The surface this nanobody covers belongs to a PilZ domain-containing protein from Sphingobium. It is made of strands and neighbouring loops, where hydrophobic side chains lie among charged ones.

The target sequence is: MSYNEGDSPRSGGRDSMFLLAILRDVQGKELGKAIVRNLSATGMLAEGSFDLKRGDIVRFALGQAGELSGEVMRVEEGRCGIQFHREIDPAAARRRIGSRAPSAASPQTLKK

The starting nanobody is: QVQLVESGGGLVQAGGSLRLSCAASGYTSSIDLMGWFRQAPGKEREGVAAMITDTGTTLYADSVKGRFTISRDKGKNTVYLQMDSLKPEDTATYYCAALALDEGENQIYQWGQGTQVTVSS

Folding the sequences together gives this model.
């Protein structure tokens, strides 16, 4: 993925970094962690095992897109499709993925 | 903190197979997802396969689905990437990664040093 300021993502078919989201019910109870894919302005696929059914409302946070809610539109084994209650910019959801360059073990124990 | 050590890379002819291993040590109970990324020269790093630690849920990039399989040792913090039907375009440095969500739900990646996979035609 390019990290240029002008990055204009097409989020539907390409996932260069995995996103993880905590799904919560409307009371704020944590339902579990999901791998987010097929992220678009209007929805996402949530990969994971959840006790969810079509019509359930879930809440979650996606990077700089902030806190969101959505409706479960379909449930399949190991995943569900979620339609967001508002449109988002998918680039904002990906912009603040924390990451560090690969590194050797810290040399802090190498002092004299 | 978590340390990740990859192994199993090498040179293989197209159509062949390789199995990568990634051993995790340190604060491994905080890991929410383990996975494999790859980076070819001049390209951006891309996700290949991932597994959610507590449920075993897997995810694959479309380009490797059906050819690559992520798995793990039960009771050990080692994940594997079985790579079958390898193609020249699979040539890359493969990185093991561990992902954790912190208190603020920030996505924190820890990376291995990488292992080279080269697929010759």
């Amino acid at each position: 993925m390019s990290y240029n300021e002008g990055d204009s993502p097409r989020s539907g078919g390409r996932d260069s970094m995995f996103l993880l989201a905590i799904l919560r019910d409307v009371q704020g109870k944590e339902l579990g962690k999901a791998i987010v894919r097929n992220l678009s302005a209007t929805g996402m696929l949530a990969e994971g095992s959840f006790d969810l059914k079509r019509g359930d409302i879930v809440r979650f946070a996606l990077g700089q897109a902030g806190e969101l809610s959505g409706e479960v539109m379909r449930v399949e084994e190991g995943r569900c499709g979620i339609q967001f209650h508002r449109e988002i910019d998918p680039a904002a959801a990906r912009r603040r993925i924390g990451s560090r360059a690969p590194s050797a073990a810290s040399p802090q124990t190498l002092k004299k | 903190q978590v340390q990740l050590v990859e192994s199993g890379g090498g040179l293989v002819q197209a159509g062949g197979s390789l199995r990568l291993s990634c051993a995790a040590s340190g604060y491994t109970s905080s890991i929410d997802l383990m996975g494999w990324f790859r980076q070819a020269p001049g390209k951006e790093r891309e996700g290949v396969a991932a597994m959610i630690t507590d449920t075993g849920t897997t995810l694959y990039a479309d380009s490797v689905k059906g050819r690559f399989t992520i798995s793990r040792d039960k009771g050990k913090n080692t994940v594997y990437l079985q790579m079958d039907s390898l193609k020249p375009e699979d040539t890359a440095t493969y990185y093991c990664a561990a992902l954790a969500l912190d208190e603020g739900e920030n996505q924190i990646y820890q990376w291995g040093q990488g292992t080279q996979v080269t697929v010759s035609s």

All structures are computed, and each mutation's effect is inferred from the modelled interface, not measured. Numbering runs sequentially along each chain. Each trial modifies the current lead, initially the starting nanobody, and is compared with it.

In CDR1, Leu33 rests against target Ile35. Is arginine in place of Leu33 predicted to compromise recognition? Yes, severely. No reliable pose emerges, perhaps because a charged group suits this hydrophobic spot poorly.

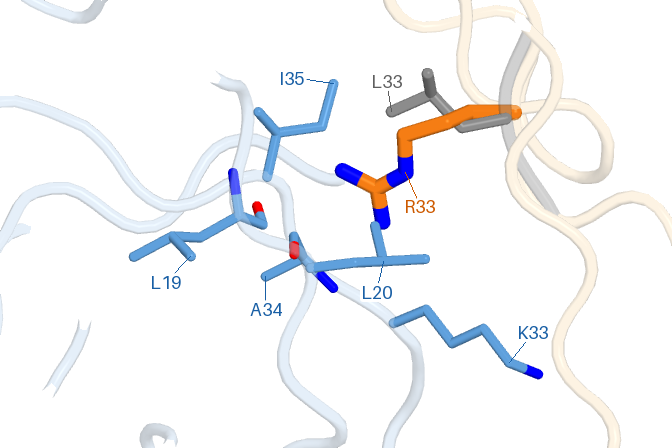
Arginine in place of Leu33 is overlaid near target Leu20 and Ile35, with the old side chain gray, the new one orange and target residues blue. Each close-up shows one of several predicted models, with close polar atoms joined by dashes; the description keeps to bonds found in a majority of the models.

Ala50 in CDR2 touches target Phe18, and Glu105 in CDR3 forms a salt bridge with target Arg24. What would you expect methionine in place of Ala50, plus phenylalanine in place of Glu105, to do to binding? Probably weaken it. The model finds no dependable pose; crowding or the missing charge could be responsible.

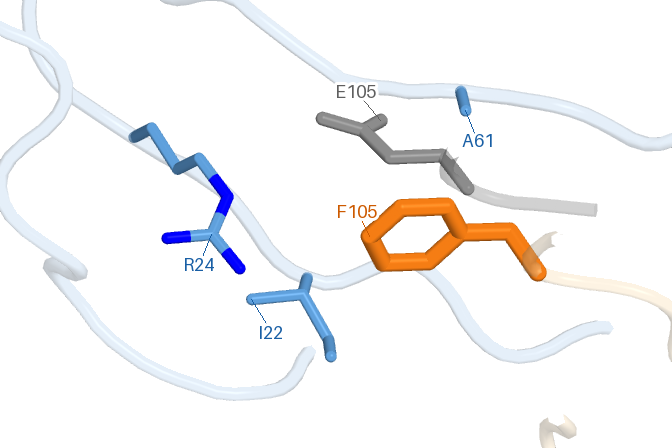
Phenylalanine in place of Glu105 is shown with target Ile22 and Arg24.

Gln107 in CDR3 lies against target Leu19 and Leu20, hydrogen-bonding to the backbones of Leu20 and Gly98. Would glycine in place of Ala50, beside target Phe18, with leucine in place of Gln107 be preferred? No, the current lead is predicted to bind better. Gly50 only grazes Phe18, and Leu107 keeps the packing without the hydrogen bonds. Either loss may outweigh a new bond from binder Tyr60 to target Arg37.

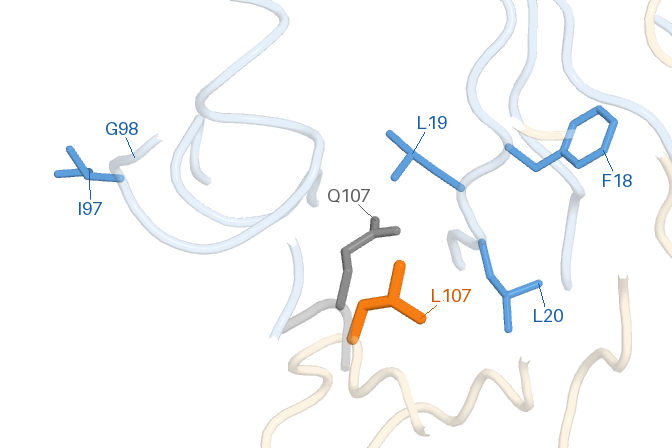
Leucine in place of Gln107 is shown with target Leu19, Leu20 and Gly98.

Tyr109 in CDR3 contacts target Met17 and Ile97 and hydrogen-bonds to the backbone of target Phe18. What affinity change is expected for arginine in place of Tyr109? An increase, making this the current lead. Arg109 keeps the bond and trades its other contacts for packing on Phe18. The pose shifts, also bringing binder Leu33 and Ala97 against that ring, which may outweigh contacts lost elsewhere.

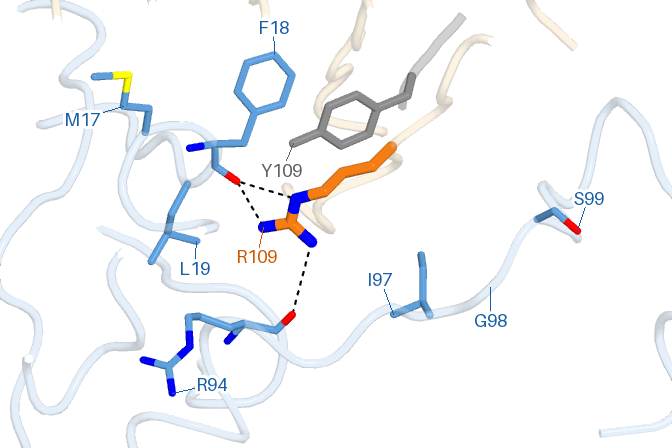
Arginine in place of Tyr109 is shown with target Met17, Phe18 and Ile97.

Leu33 now touches target Phe18, Leu20 and Ile35. Would you expect glycine in place of Leu33 to loosen the hold? Yes, the modelled hold loosens greatly. Gly33 merely brushes Leu20, probably leaving this hydrophobic patch unfilled.

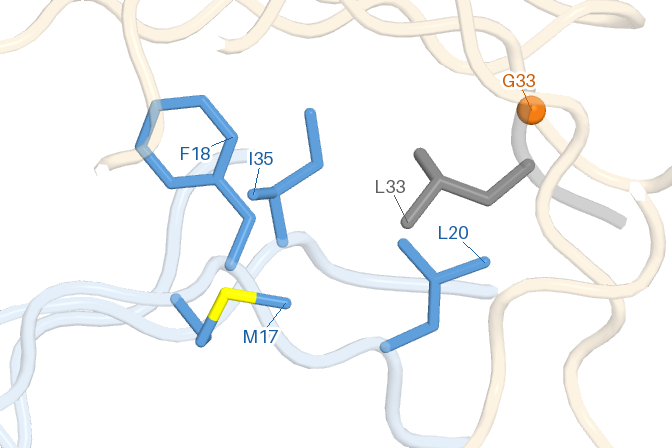
Glycine in place of Leu33 is shown with target Phe18, Leu20 and Ile35.

Leu59 in CDR2 meets target Met17, Ile35, Arg37 and Glu47, while Asp102 in CDR3 has no consistent partner. How should methionine in place of Leu59, with asparagine in place of Asp102, compare with the current lead? Binding is likely much impaired. With no trustworthy pose, the contacts cannot explain why.

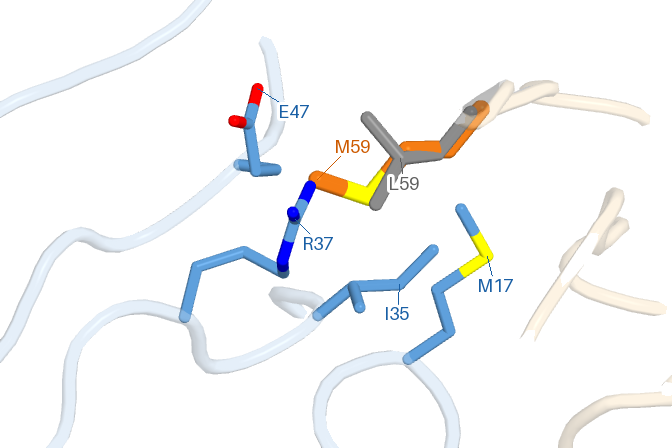
Methionine in place of Leu59 is overlaid near target Met17, Ile35, Arg37 and Glu47.

Neither Ile31 in CDR1 nor Gly104 in CDR3 steadily touches the target. Does phenylalanine in place of Ile31, with aspartate in place of Gly104, compromise recognition? No, predicted recognition improves, and both mutations join the current lead. The pose shifts, but neither residue finds a lasting partner, so the gain is unexplained and cannot be assigned to either.

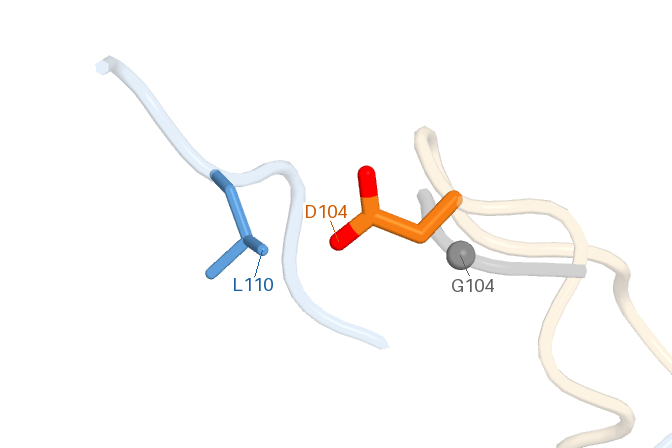
Aspartate in place of Gly104 is shown with target Leu110.

Ala98 in CDR3 just brushes target Phe18. What would you expect asparagine in place of Ala98 to do to binding? Probably weaken it greatly. Asn98 makes no stable contact, and neighbouring Ala97 leaves Phe18. A larger, polar side chain may disturb the base of the loop.

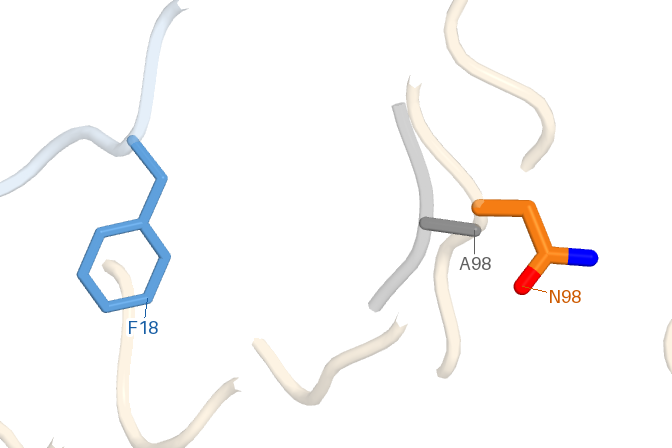
Asparagine in place of Ala98 is shown with target Phe18.

In this lead, Leu33 still spans target Phe18, Leu20 and Ile35. Would arginine in place of Leu33 be preferred here? No, the current lead is predicted to bind far better. Arg33 reaches Leu20 and Ile35 but misses Phe18, and binder Ile52 loses target Leu20, Lys33 and Ala34. Its length and charge probably disrupt the patch.

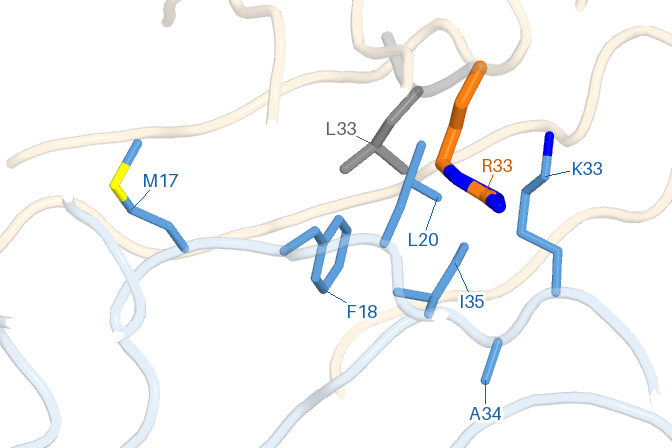
Arginine in place of Leu33 is shown with target Phe18, Leu20, Lys33 and Ile35.

At that same hydrophobic patch, what affinity change is expected for phenylalanine in place of Leu33? A large decrease. Phe33 meets target Phe18 and Ile35 but not Leu20, and binder Ile52 loses the same partners. Leucine's shape seems to matter along with its hydrophobicity.

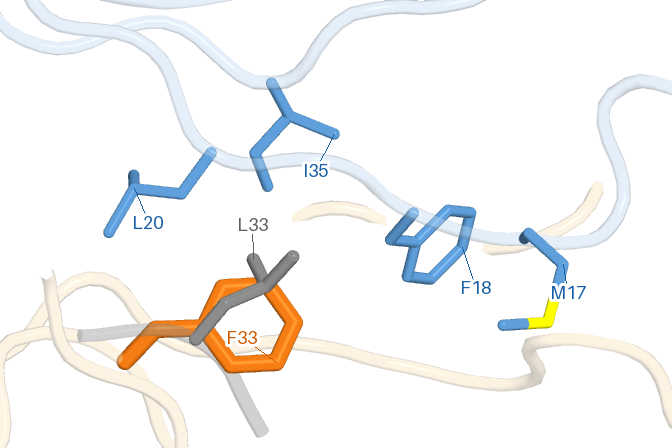
Phenylalanine in place of Leu33 is shown with target Phe18, Leu20 and Ile35.

In CDR3, Leu99 sits against target Phe18 and Leu20, while Glu103 has no regular contact. Would you expect isoleucine in place of Leu99, with threonine in place of Glu103, to loosen the hold? Yes, sharply, in the model. Both positions keep their contact patterns, but binder Ile52 leaves target Leu20. Isoleucine's earlier branching might alter the fit, though either mutation could be responsible.

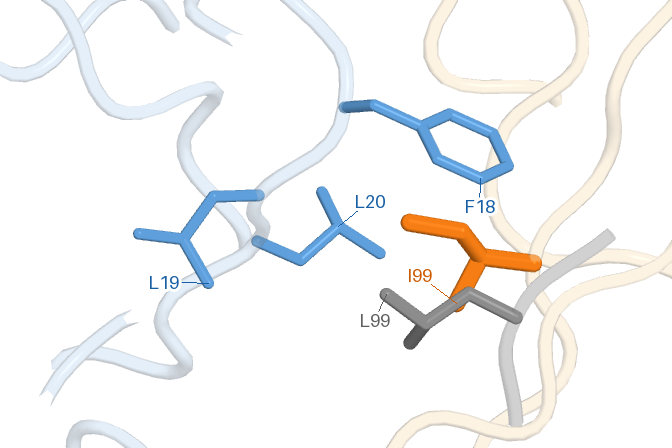
Isoleucine in place of Leu99 is shown with target Phe18, Leu19 and Leu20.

Gly35 in CDR1 grazes target Phe18, and Gln107 engages target Leu19 and Leu20. How should leucine in place of Gly35, with arginine in place of Gln107, compare with the current lead? Binding is likely far poorer. Leu35 only skims target Met17 and Phe18, while Arg107 turns to target Ala93 and Arg96. Crowding near Phe18 or losing the Leu20 backbone bond could explain it.

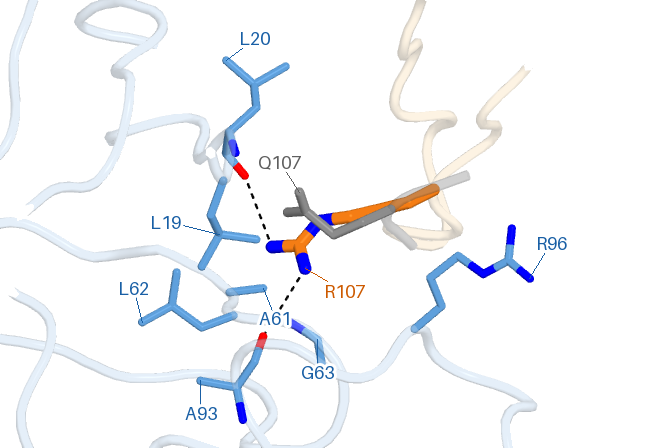
Arginine in place of Gln107 is shown with target Leu19, Leu20, Ala93 and Arg96.

Leu59 still contacts target Met17, Ile35, Arg37 and Glu47. Does methionine in place of Leu59, on its own, compromise recognition? Yes, predicted recognition suffers. Met59 keeps every partner but Ile35, though that alone need not explain the decline.

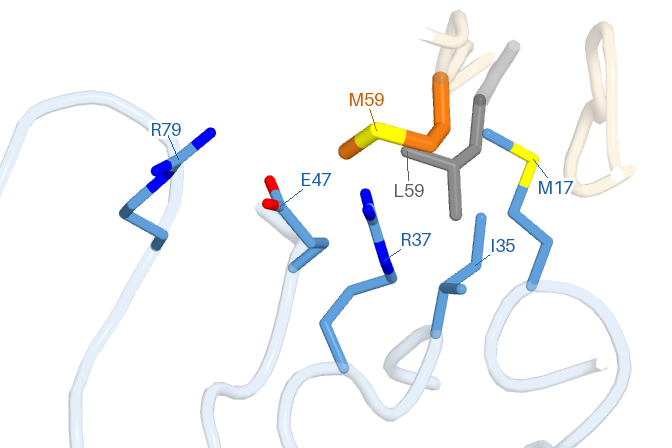
Methionine in place of Leu59 is shown with target Met17, Ile35, Arg37 and Glu47.

Among those same target neighbours, what would you expect tryptophan in place of Leu59 to do to binding? Probably little, so the current lead stays. Trp59 retains only target Arg37 and Glu47. Since it also gives up Ile35, that contact seems dispensable; the broad ring may compensate in a way methionine cannot.

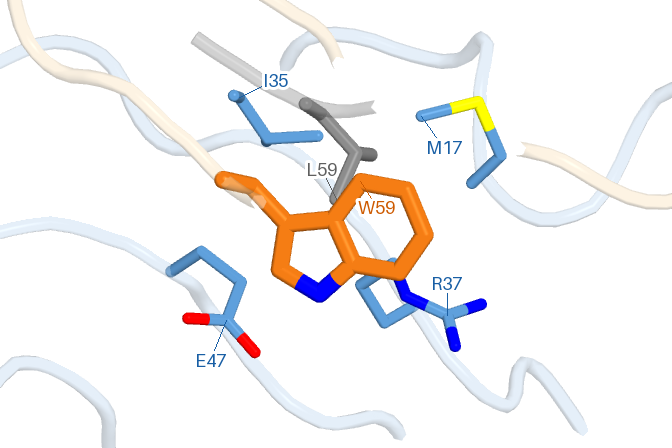
Tryptophan in place of Leu59 is shown with target Met17, Ile35, Arg37 and Glu47.

Leu99 lies against target Phe18 and Leu20. Would tyrosine in place of Leu99 be preferred? No, the current lead is predicted to bind much better. Tyr99 keeps Leu20 and hydrogen-bonds to the Phe18 backbone, but binder Leu33 loses Phe18 and binder Ile52 loses Leu20. The ring probably upsets a closely fitted cluster.

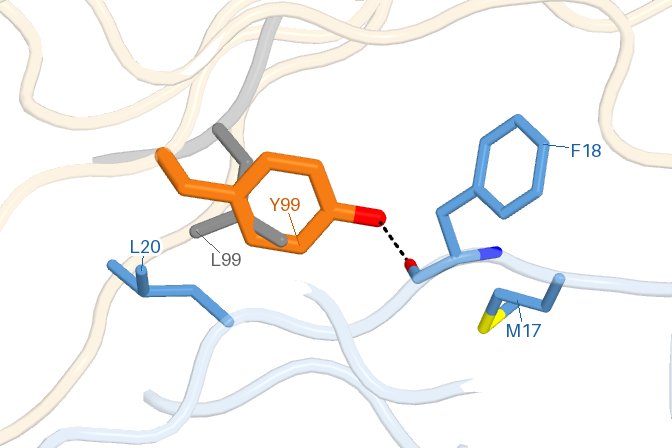
Tyrosine in place of Leu99 is shown with target Met17, Phe18 and Leu20.

Gln107 touches target Leu19 and Leu20 and hydrogen-bonds to the latter's backbone. What affinity change is expected for asparagine in place of Gln107? An increase, and this becomes the current lead. Asn107 preserves those interactions, while binder Asn106 and Ile108 now reach target Arg96, and Asn106 bonds to the backbone of target Ile97. The shorter amide may draw the loop closer.

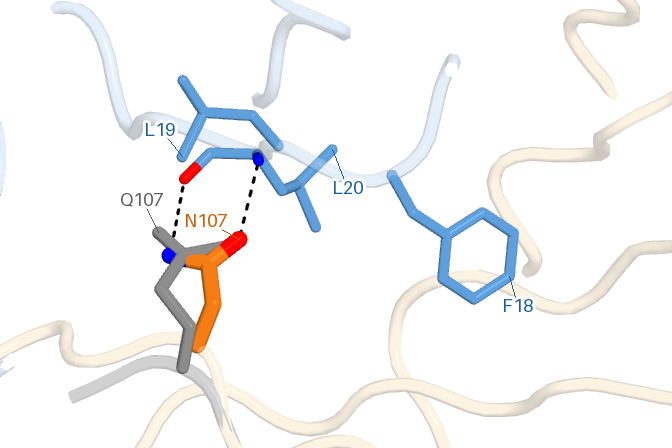
Asparagine in place of Gln107 is shown with target Phe18, Leu19 and Leu20.

Thr53 in CDR2 has no steady partner. Would you expect valine in place of Thr53 to loosen the hold? No, the predicted hold is about unchanged, and the current lead stays. Val53 also makes no lasting contact, so the hydroxyl probably matters little.

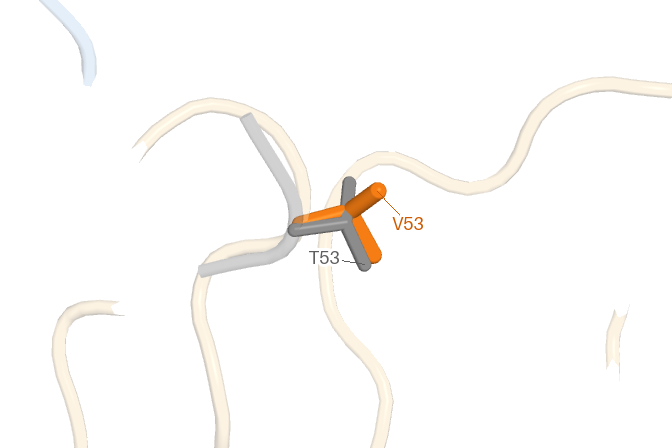
Valine in place of Thr53 is shown, with no target residue near enough to draw.

The best design overall carries Phe31, Asp104, Asn107 and Arg109. It is predicted to bind far better than the start, with a confidently modelled interface.

Its sequence is: QVQLVESGGGLVQAGGSLRLSCAASGYTSSFDLMGWFRQAPGKEREGVAAMITDTGTTLYADSVKGRFTISRDKGKNTVYLQMDSLKPEDTATYYCAALALDEDENNIRQWGQGTQVTVSS

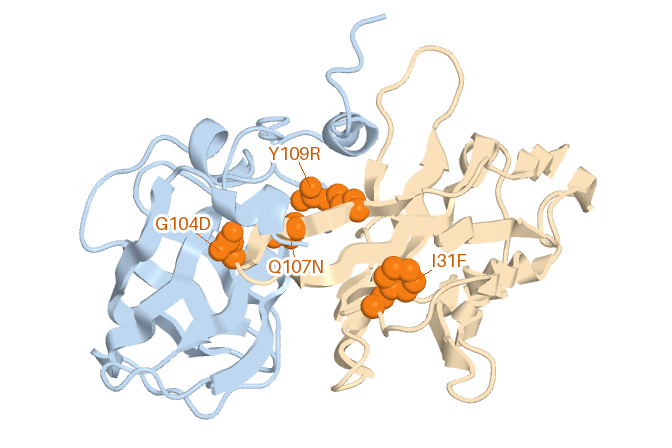
The final complex shows the target pale blue, the binder pale orange and the changed side chains as orange spheres.

The predictions favor a closely fitted hydrophobic cover over target Phe18, Leu20 and Ile35, supplied by binder Leu33, Ile52 and Leu99 with small Ala97 and Ala98 alongside. They favor hydrogen bonds to the target backbone, from Arg109 to Phe18 and from the short amide of Asn107 to Leu20, with Asn106 reaching Ile97. Binder Asp32 and Asp54 pair with target Lys33, and Glu105 with target Arg24, although no trial isolates these salt bridges. Binder position 59 tolerates leucine or tryptophan better than methionine.

The predictions disfavor glycine, arginine or phenylalanine at binder position 33, asparagine at 98 and tyrosine at 99. A recurring warning sign is a shifted pose that pulls binder Ile52 away from target Leu20.